Substitutions in a minibinder against the ascorbate-specific phosphotransferase enzyme IIA component

The target is the ascorbate-specific phosphotransferase enzyme IIA component.

Target sequence: MLKTWLSDATIMLRQSVETWPQALDICAQPLLKAGVIEPAYVKAIVEQHQRLGPYYVLAPGLAMPHARPEEGAKGLGLSLLKLGQGVSFGSEEFDPVDIVIMLAAPDKHSHIETISALAELFSSDEDMNKLHQATNLEEIKTIIARF

Starting binder sequence: SEKERRQEEFIIMVATQLKIANFNWYKVDISEFYEKLLKSKTYEEAIEVLEEAIKKVAPIDKDFAKLIRNLLNLVKRKLEEFRRAQ

Predicted starting complex, target first:
């Protein structure tokens, strides 16, 4: 269930950000504070994006950044940043991005259930449309609770 | 059409999740299946590719095969929903 990893502490809303690295920094804060990731984890995502392009932009308006456990994932966690105004991640097909869900997993097993639950959410056109239109925490929590 | 575009976008999302998971955790050679998924135009085609991928991956890494199977089951449910919406 997504609410296992997404709660008041790990869901953030902002009206806008200036750049995609700023979006990643904001999205990472709950995971950094909880010790789920180290600062190097965010740096690894930024470096990979600069080298490979926006490889983790999965669908219109949706990014799921994550890196390898050895790059700084100490535990399993999710965080979600919803933007009122999307920001460019450099995706030719899917920009602008208004939903950023950062995933951290410490090994090759613990993330399977989490990725599966996220994919369930992403498969629902209705719930994803509501998420893109969401303007407050309670709307986001209501959507998350269905998964 | 919009329905066809959504099919292709969902298949791309599945392919991308597999590529990133492989890059980050499994490091199995799945390039053949990734390329076939990107060429898939329908849920039916994607299902065939994912079933083939499971057969190849399962003897190599059971965790990765489990992830692929979970995504396969999701695509199958999406196909059922797509058919009912017709």
């Amino acid at each position: 269930m997504l609410k296992t990893w997404l709660s008041d502490a790990t869901i953030m809303l902002r009206q806008s950000v200036e750049t995609w690295p700023q979006a990643l920094d904001i999205c990472a804060q709950p995971l950094l504070k909880a010790g789920v990731i180290e600062p190097a984890y965010v740096k690894a995502i930024v470096e990979q994006h600069q080298r490979l392009g926006p490889y983790y932009v999965l669908a219109p308006g949706l990014a799921m950044p994550h890196a390898r456990p050895e790059e700084g994932a100490k535990g399993l966690g999710l965080s979600l940043l919803k933007l009122g105004q999307g920001v460019s991640f450099g995706s030719e097909e899917f920009d602008p991005v208004d939903i950023v869900i950062m995933l951290a997993a410490p090994d090759k097993h613990s993330h399977i259930e989490t990725i599966s639950a996220l994919a369930e959410l992403f498969s629902s056109d209705e719930d994803m449309n509501k998420l893109h239109q969401a303007t407050n925490l309670e709307e986001i929590k209501t959507i998350i609770a269905r998964f | 059409s919009e329905k066809e575009r959504r099919q292709e976008e969902f298949i791309i999302m599945v392919a991308t999740q597999l590529k990133i998971a492989n890059f980050n955790w499994y490091k199995v050679d799945i390039s053949e299946f990734y390329e076939k998924l990107l060429k898939s135009k329908t849920y039916e085609e994607a299902i065939e590719v994912l079933e083939e991928a499971i057969k190849k991956v399962a003897p190599i890494d059971k965790d990765f095969a489990k992830l692929i199977r979970n995504l396969l089951n999701l695509v199958k449910r999406k196909l059922e929903e797509f058919r009912r919406a017709q």

Nothing here is measured; the structures and the effects on binding are all computed predictions.

The first variant combines F10L, L71K and L74I, and the prediction classes it as strongly affinity-reducing. In the starting binder, F10 rests on target S123, L74 lies against target A119, E120 and S123, and L71 just grazes target A119. The variant has no reliable bound structure, so I cannot describe its contacts or single out one substitution. The starting design remains the running best.

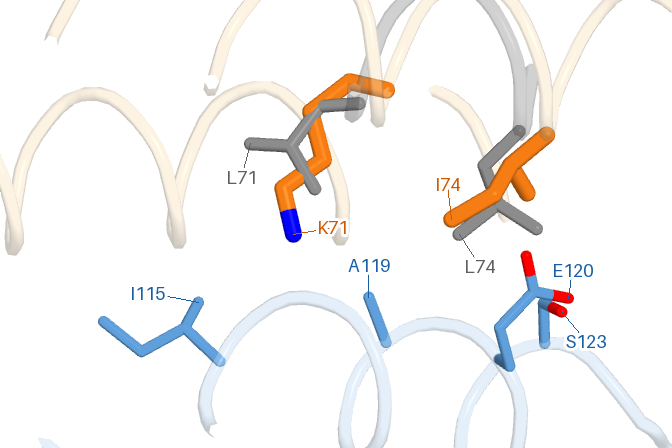
Binder substitutions L74I and L71K near target I115, A119, E120 and S123, with old side chains in gray, new ones in orange and target residues in blue. Throughout, dashed lines are the polar contacts of just the one model drawn; the discussion ignores those that don't recur across predictions.

Against the target, the Q17V variant is predicted to perform better than the running best. The glutamine, in the binder's first helix, packs against target L58, whereas the valine only brushes target I115. Binder I20 also loses target Y55 and Y56, and binder N24 loses target A67, so the contacts do not explain the gain. Possibly this greasy neighborhood accepts an aliphatic side chain more readily than an amide, which is costly to remove from water. Q17V is carried forward.

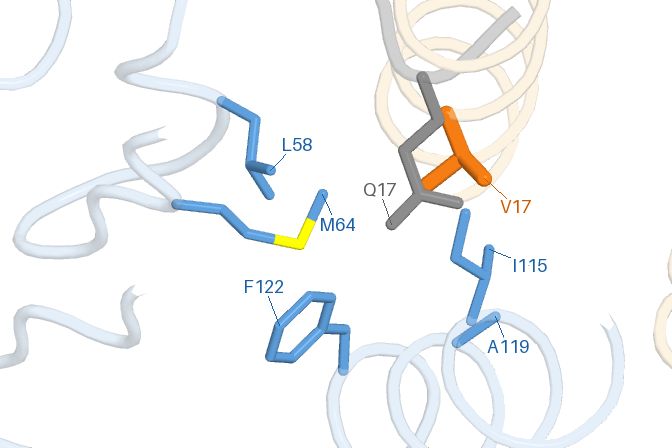
Binder Q17V with target L58, M64, I115, A119 and F122.

The W25F variant's predicted affinity for the target increases. Near the end of the first helix, the tryptophan sits among target P69, L103, A105, K108, H111 and I115 and hydrogen-bonds to the backbone of target D107. Phenylalanine gives up that bond and the reach to L103 and I115, but packs against target H66 and D107. Further along the helix, binder E9, I12 and I20 pick up target P60, F94 and Y56, respectively. My reading is that the smaller ring lets the whole helix settle more snugly. W25F joins the running best.

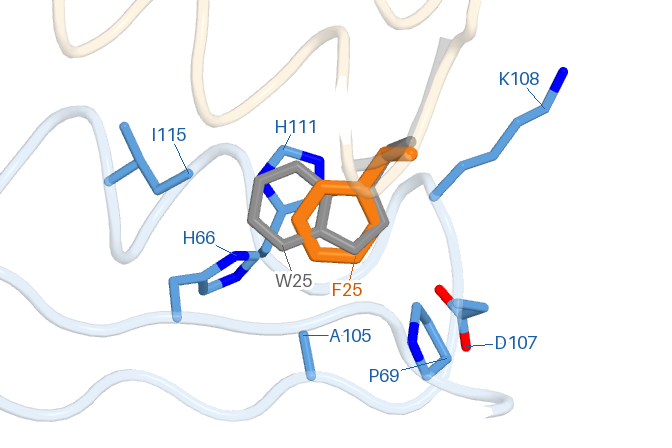
Binder W25F among target H66, P69, A105, D107, K108, H111 and I115.

After M13F, computed affinity for the target is reduced. The methionine, also on the first helix, touches target F122, and the phenylalanine adds target L58 and A119. Binder F23 gains target L52 as well, but binder E9 and I12 come away from target P60 and F94. A rigid ring may buy its local contacts at the expense of how the helix is seated. M13 stays.

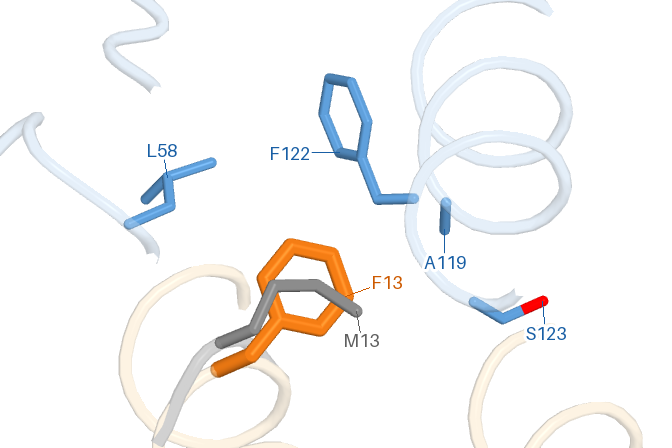
Binder M13F beside target L58, A119, F122 and S123.

Relative to the running best, N24L gives a poorer predicted binder. The asparagine, late in the first helix, lies along target H66, A67 and R68, with hydrogen bonds to H66 and the backbone of R68. Leucine covers the same residues but cannot make those bonds. Elsewhere, binder M13 gains target S123 and binder I20 trades target Y56 for M64. The compact amide probably matches this polar stretch better than a hydrocarbon of similar size, and N24 is retained.

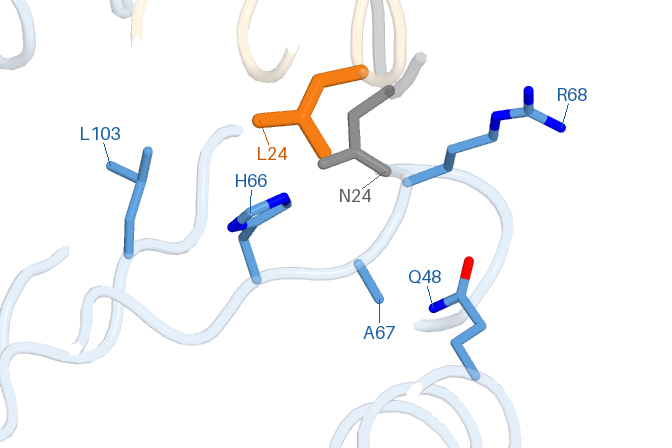
Binder N24L with target Q48, H66, A67, R68 and L103.

Consider L74F. Relative to the running best, modelled affinity is sharply lowered. On the binder's fourth helix, leucine lies across target A119, E120 and S123. The ring keeps A119 and E120 but exchanges S123 for target S116, and binder E9 loses target P60. These are modest changes for so large a penalty, though I suspect there is little room for a ring against this target helix. The substitution is dropped.

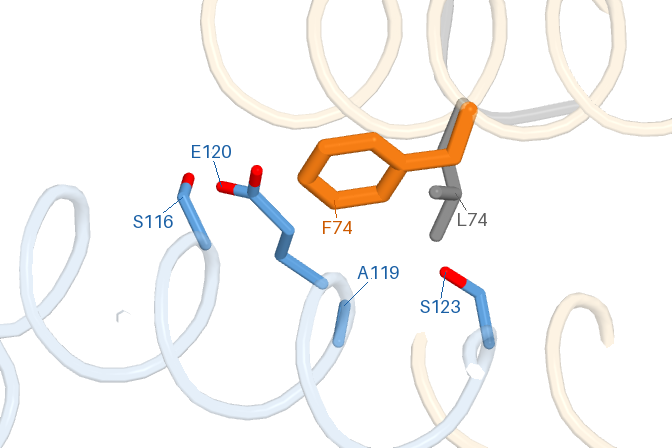
Binder L74F opposite target S116, A119, E120 and S123.

The variant carrying F10K, V28I and D63N is classed by the prediction as affinity-enhancing. On the first helix, K10 keeps the phenylalanine's contact with target S123 and adds a salt bridge to target D125, which also pairs with binder R6. Binder loop position 28 has no persistent target contact with either side chain, and position 63, on the fourth helix, touches target H109 and I112 both before and after. Binder M13 gains target A119 and S123, and binder F23 gains target L52. The salt bridge is an attractive explanation, but this variant cannot separate the substitutions. All three pass into the running best.

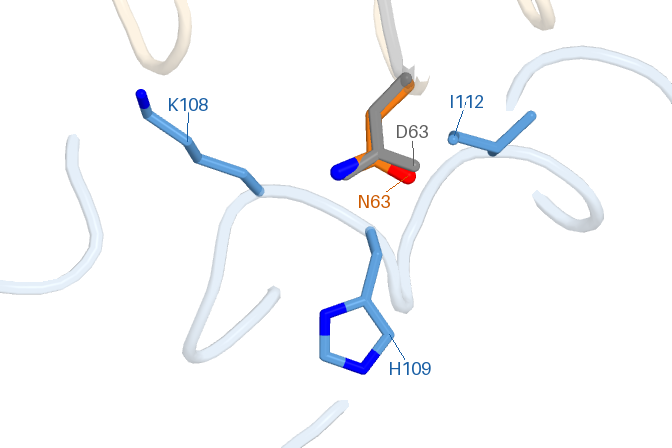
Binder D63N next to target K108, H109 and I112.

The N24W variant is expected to perform worse against the target than the running best. The asparagine's hydrogen bond to target H66 goes, as does its packing on A67 and R68. The indole instead lies among target H66, P69, L103, A105, K108 and H111, bonding to the backbone of A105. Much of that is the pocket binder F25 occupies in the running best. Binder F23 moves too, leaving target L52 and its backbone hydrogen bond with R68 for target Y55, H66 and A67. The bulky ring seems to push this end of the helix out of register, and N24 stays.

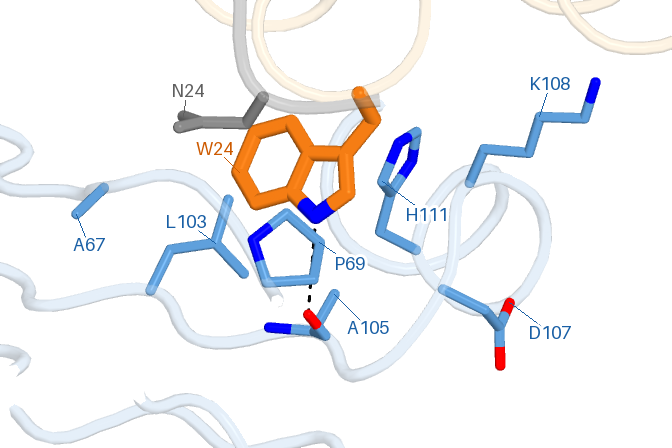
Binder N24W, with the old binder laid onto the new pose, among target A67, P69, L103, A105, D107, K108 and H111.

With M13L, F23K and N24M together, predicted affinity is maintained. Binder L13 holds target F122 and S123 but not L58 or A119. Binder K23 keeps the backbone hydrogen bond to target R68 while losing the ring's packing on Q48 and L52. Binder M24 touches target H66 and L103, without the asparagine's hydrogen bond. Binder E9, I12 and T16 also lose their contacts, while I20 gains target L58. The contacts do not explain an even result, but it shows that the hydrogen bond from position 24 can be spared in some combinations. The running best is unchanged.

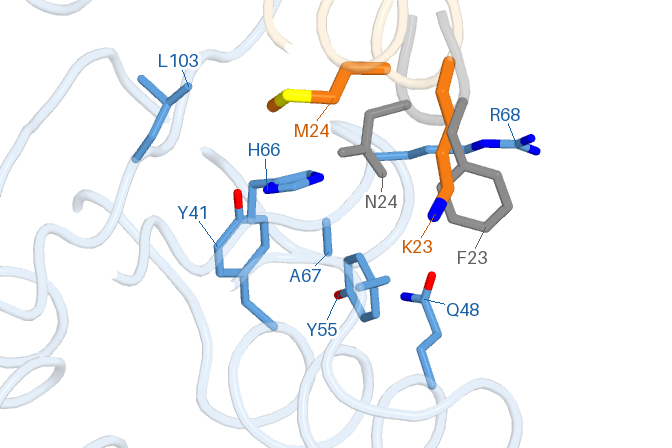
Binder N24M and F23K with target Y41, Q48, Y55, H66, A67, R68 and L103.

After L74K, predicted affinity for the target is greatly reduced. Where leucine packs against target A119, E120 and S123, the lysine variant cannot be placed on the target with any confidence. One might expect lysine to pair with E120, but binder R77 already does that. More likely the position needs a compact nonpolar group over A119, and a charge is expensive to bury there. L74 is kept.

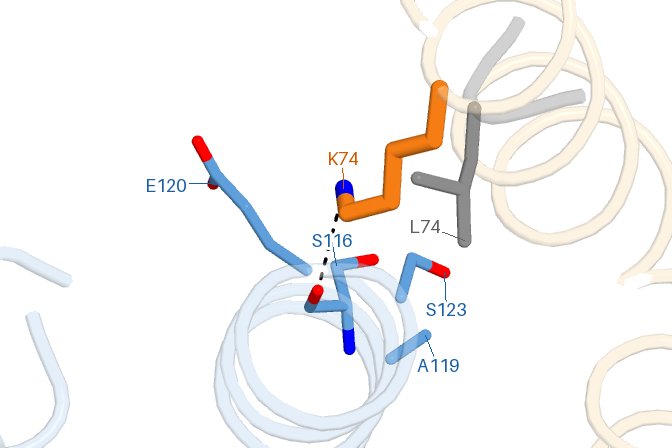
Binder L74K with target S116, A119, E120 and S123.

V17L makes a binder that is predicted to be equivalent to the running best. Valine only skims target I115, while the longer leucine reaches target M64 and A119. At the same time binder M13 loses A119, so the neighbors may simply be sharing out the same hydrophobic surface differently. Either aliphatic residue appears to serve, and V17 stays.

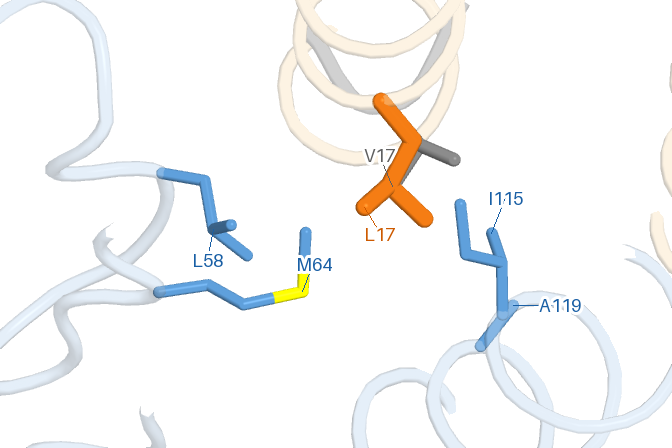
Binder V17L near target L58, M64, I115 and A119.

Take N24Y. Computed affinity is lowered relative to the running best. In place of the asparagine's hydrogen bond and close packing, tyrosine makes only glancing contact with target H66, A67 and P69. Binder F23 loses target L52 and its backbone bond to R68, and binder M13 loses target A119, although binder N63 gains a hydrogen bond to target H109. As with tryptophan, an aromatic ring here appears to unseat the adjacent residue. The variant is set aside.

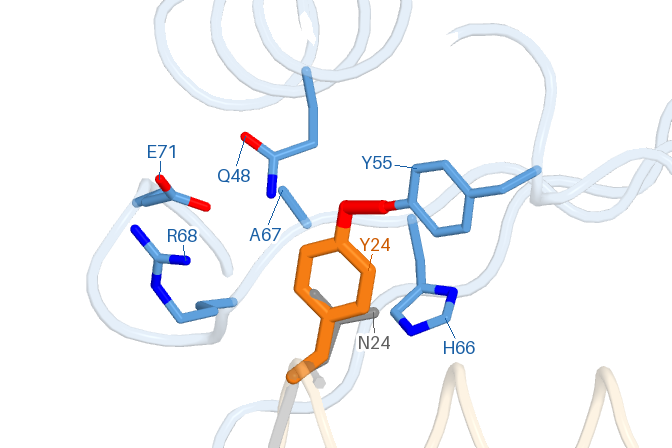
Binder N24Y with target Q48, Y55, H66, A67, R68 and E71.

The T16L variant comes out of the prediction as affinity-neutral. Midway along the first helix, threonine and leucine both rest on target L58, and the only contact lost is between binder I12 and target F94. The extra hydrocarbon finds no new partner, which may be why it brings no benefit. The running best keeps T16.

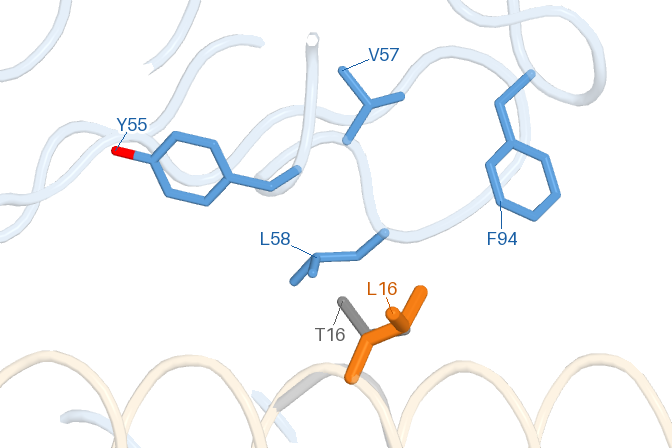
Binder T16L beside target Y55, V57, L58 and F94.

Against the target, the variant with T16Y, F25W and D61Y is predicted to perform worse than the running best. Binder Y16 still lies on target L58. Binder W25 reaches target K108 and I115 but gives up H66 and D107. In a binder loop, Y61 replaces the aspartate's salt bridge to target K108 with a faint touch. Binder I20, F23 and N24 also lose target Y56, L52 and A67, respectively. The result agrees with the earlier preference for phenylalanine at 25, but the lost charge pair or the ring at 16 could also contribute. None of these substitutions is kept.

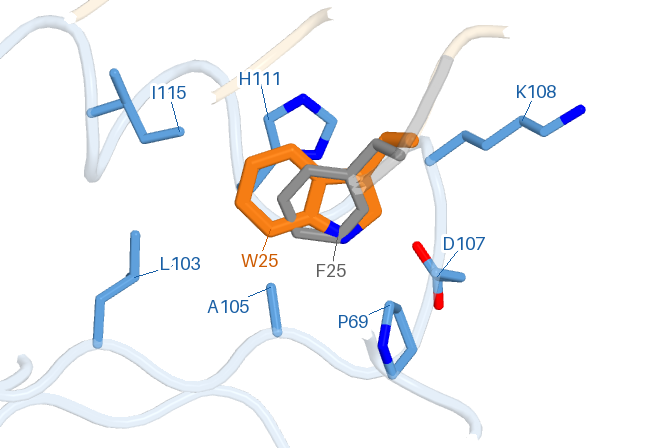
Binder F25W among target P69, L103, A105, D107, K108, H111 and I115.

The T16W variant's modelled affinity decreases. Like threonine, tryptophan contacts only target L58. Binder I20 shifts from target Y56 to L58, and binder E9 and I12 lose target P60 and F94. Since leucine is tolerated here, I infer that the indole is too large and props the first helix away from the target's loops. T16 remains.

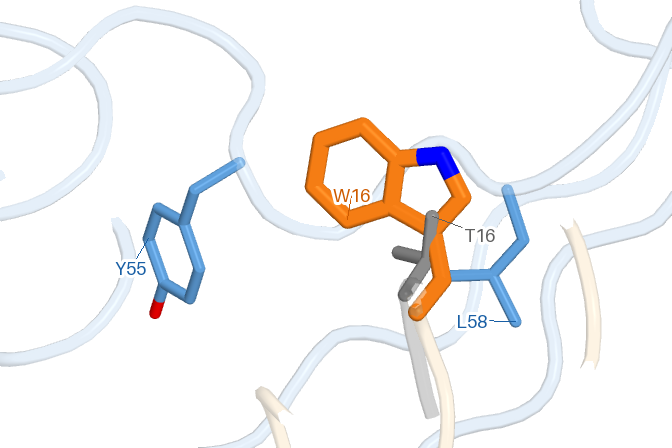
Binder T16W with target Y55 and L58.

After N63S, expected affinity for the target is essentially unchanged. Asparagine packs against target H109 and I112, whereas serine trades that packing for a hydrogen bond to H109, and binder L67 loses target I115. The new bond may roughly offset the lost surface. The running best keeps N63.

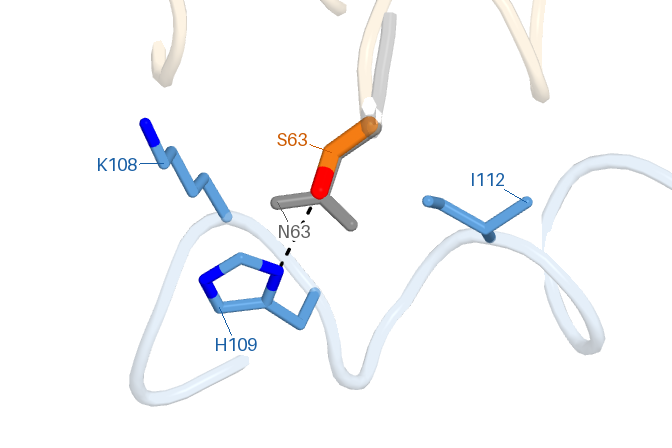
Binder N63S near target K108, H109 and I112.

Relative to the running best, N63D gives an equivalent predicted binder. Aspartate keeps the packing on target H109 and I112 and adds a hydrogen bond to H109 and a salt bridge to target K108, while binder V17 closes on target I115. Perhaps the new polar bonds only repay the cost of shedding water. This substitution restores the starting residue, so the earlier gain from F10K, V28I and D63N probably owes little to position 63. F10K is the likelier source, though it is not separated from V28I. N63 stays.

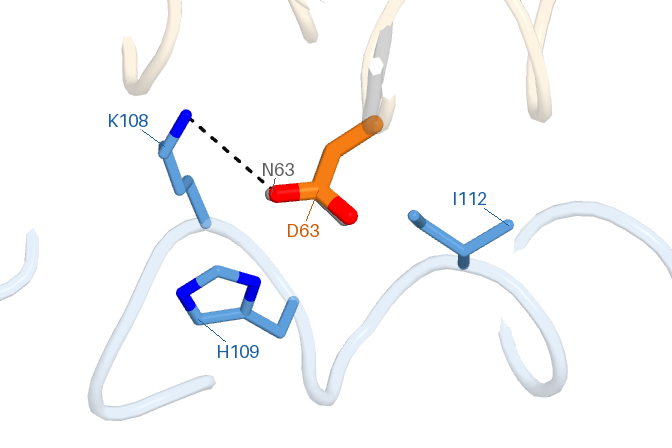
Binder N63D near target K108, H109 and I112.

Consider L67Y. Predicted affinity falls far below that of the running best. The leucine, on the fourth helix, packs against target I115, and tyrosine extends that contact to target H111 and I112. Binder K66 loses I112 and binder M13 loses target A119, while binder N63 gains a hydrogen bond to target H109. The ring may crowd the interface and bury a hydroxyl without a partner, though the contacts alone do not account for so large a drop. L67 is retained.

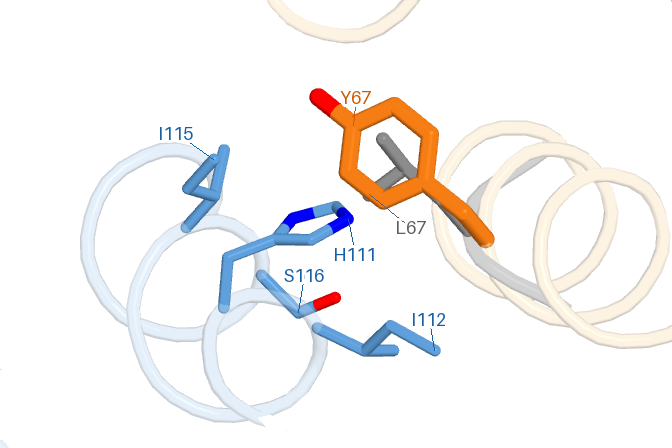
Binder L67Y against target H111, I112, I115 and S116.

The best design overall carries F10K, Q17V, W25F, V28I and D63N. It is predicted to bind far better than the starting design, and its interface is modelled with confidence.

Final binder sequence: SEKERRQEEKIIMVATVLKIANFNFYKIDISEFYEKLLKSKTYEEAIEVLEEAIKKVAPIDKNFAKLIRNLLNLVKRKLEEFRRAQ

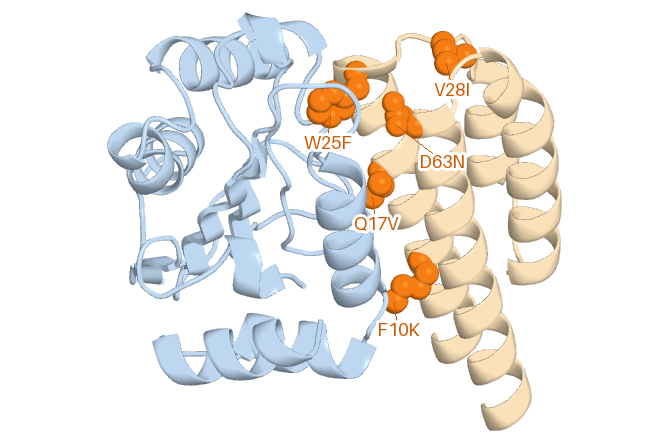
The whole final complex, with the target in pale blue, the binder in pale orange and the side chains that differ from the start as orange spheres.

The predictions favor a binder that lays its first and fourth helices closely against this target. At the near end of the first helix, the best design offers basic residues, R6 and K10, to target D125. In the middle, the predictions favor modest, mostly nonpolar side chains facing the target surface around Y56, L58, M64 and F122: methionine at 13, threonine or leucine at 16, and valine or leucine at 17, alongside the unvaried I20. At the far end they favor phenylalanine over tryptophan at 25, in the pocket formed by target H66, P69, A105 and H111. Asparagine at 24, bonded to target H66, beats every single replacement tried, although methionine is tolerated together with L13 and K23.

On the fourth helix, the predictions favor leucine at 67 against target I115 and leucine at 74 over target A119, while position 63 accepts asparagine, aspartate or serine. Polar links surround this core in the model, from binder Y26 to target K108 and H111, D61 to target K108, N70 to target S116 and R77 to target E120, though none is tested on its own. The changes to avoid are aromatic rings at binder positions 13, 16, 24, 67 and 74, and lysine at 74. On this surface, a larger side chain that touches more of the target is often predicted to do worse than a smaller one that leaves its neighbors in place.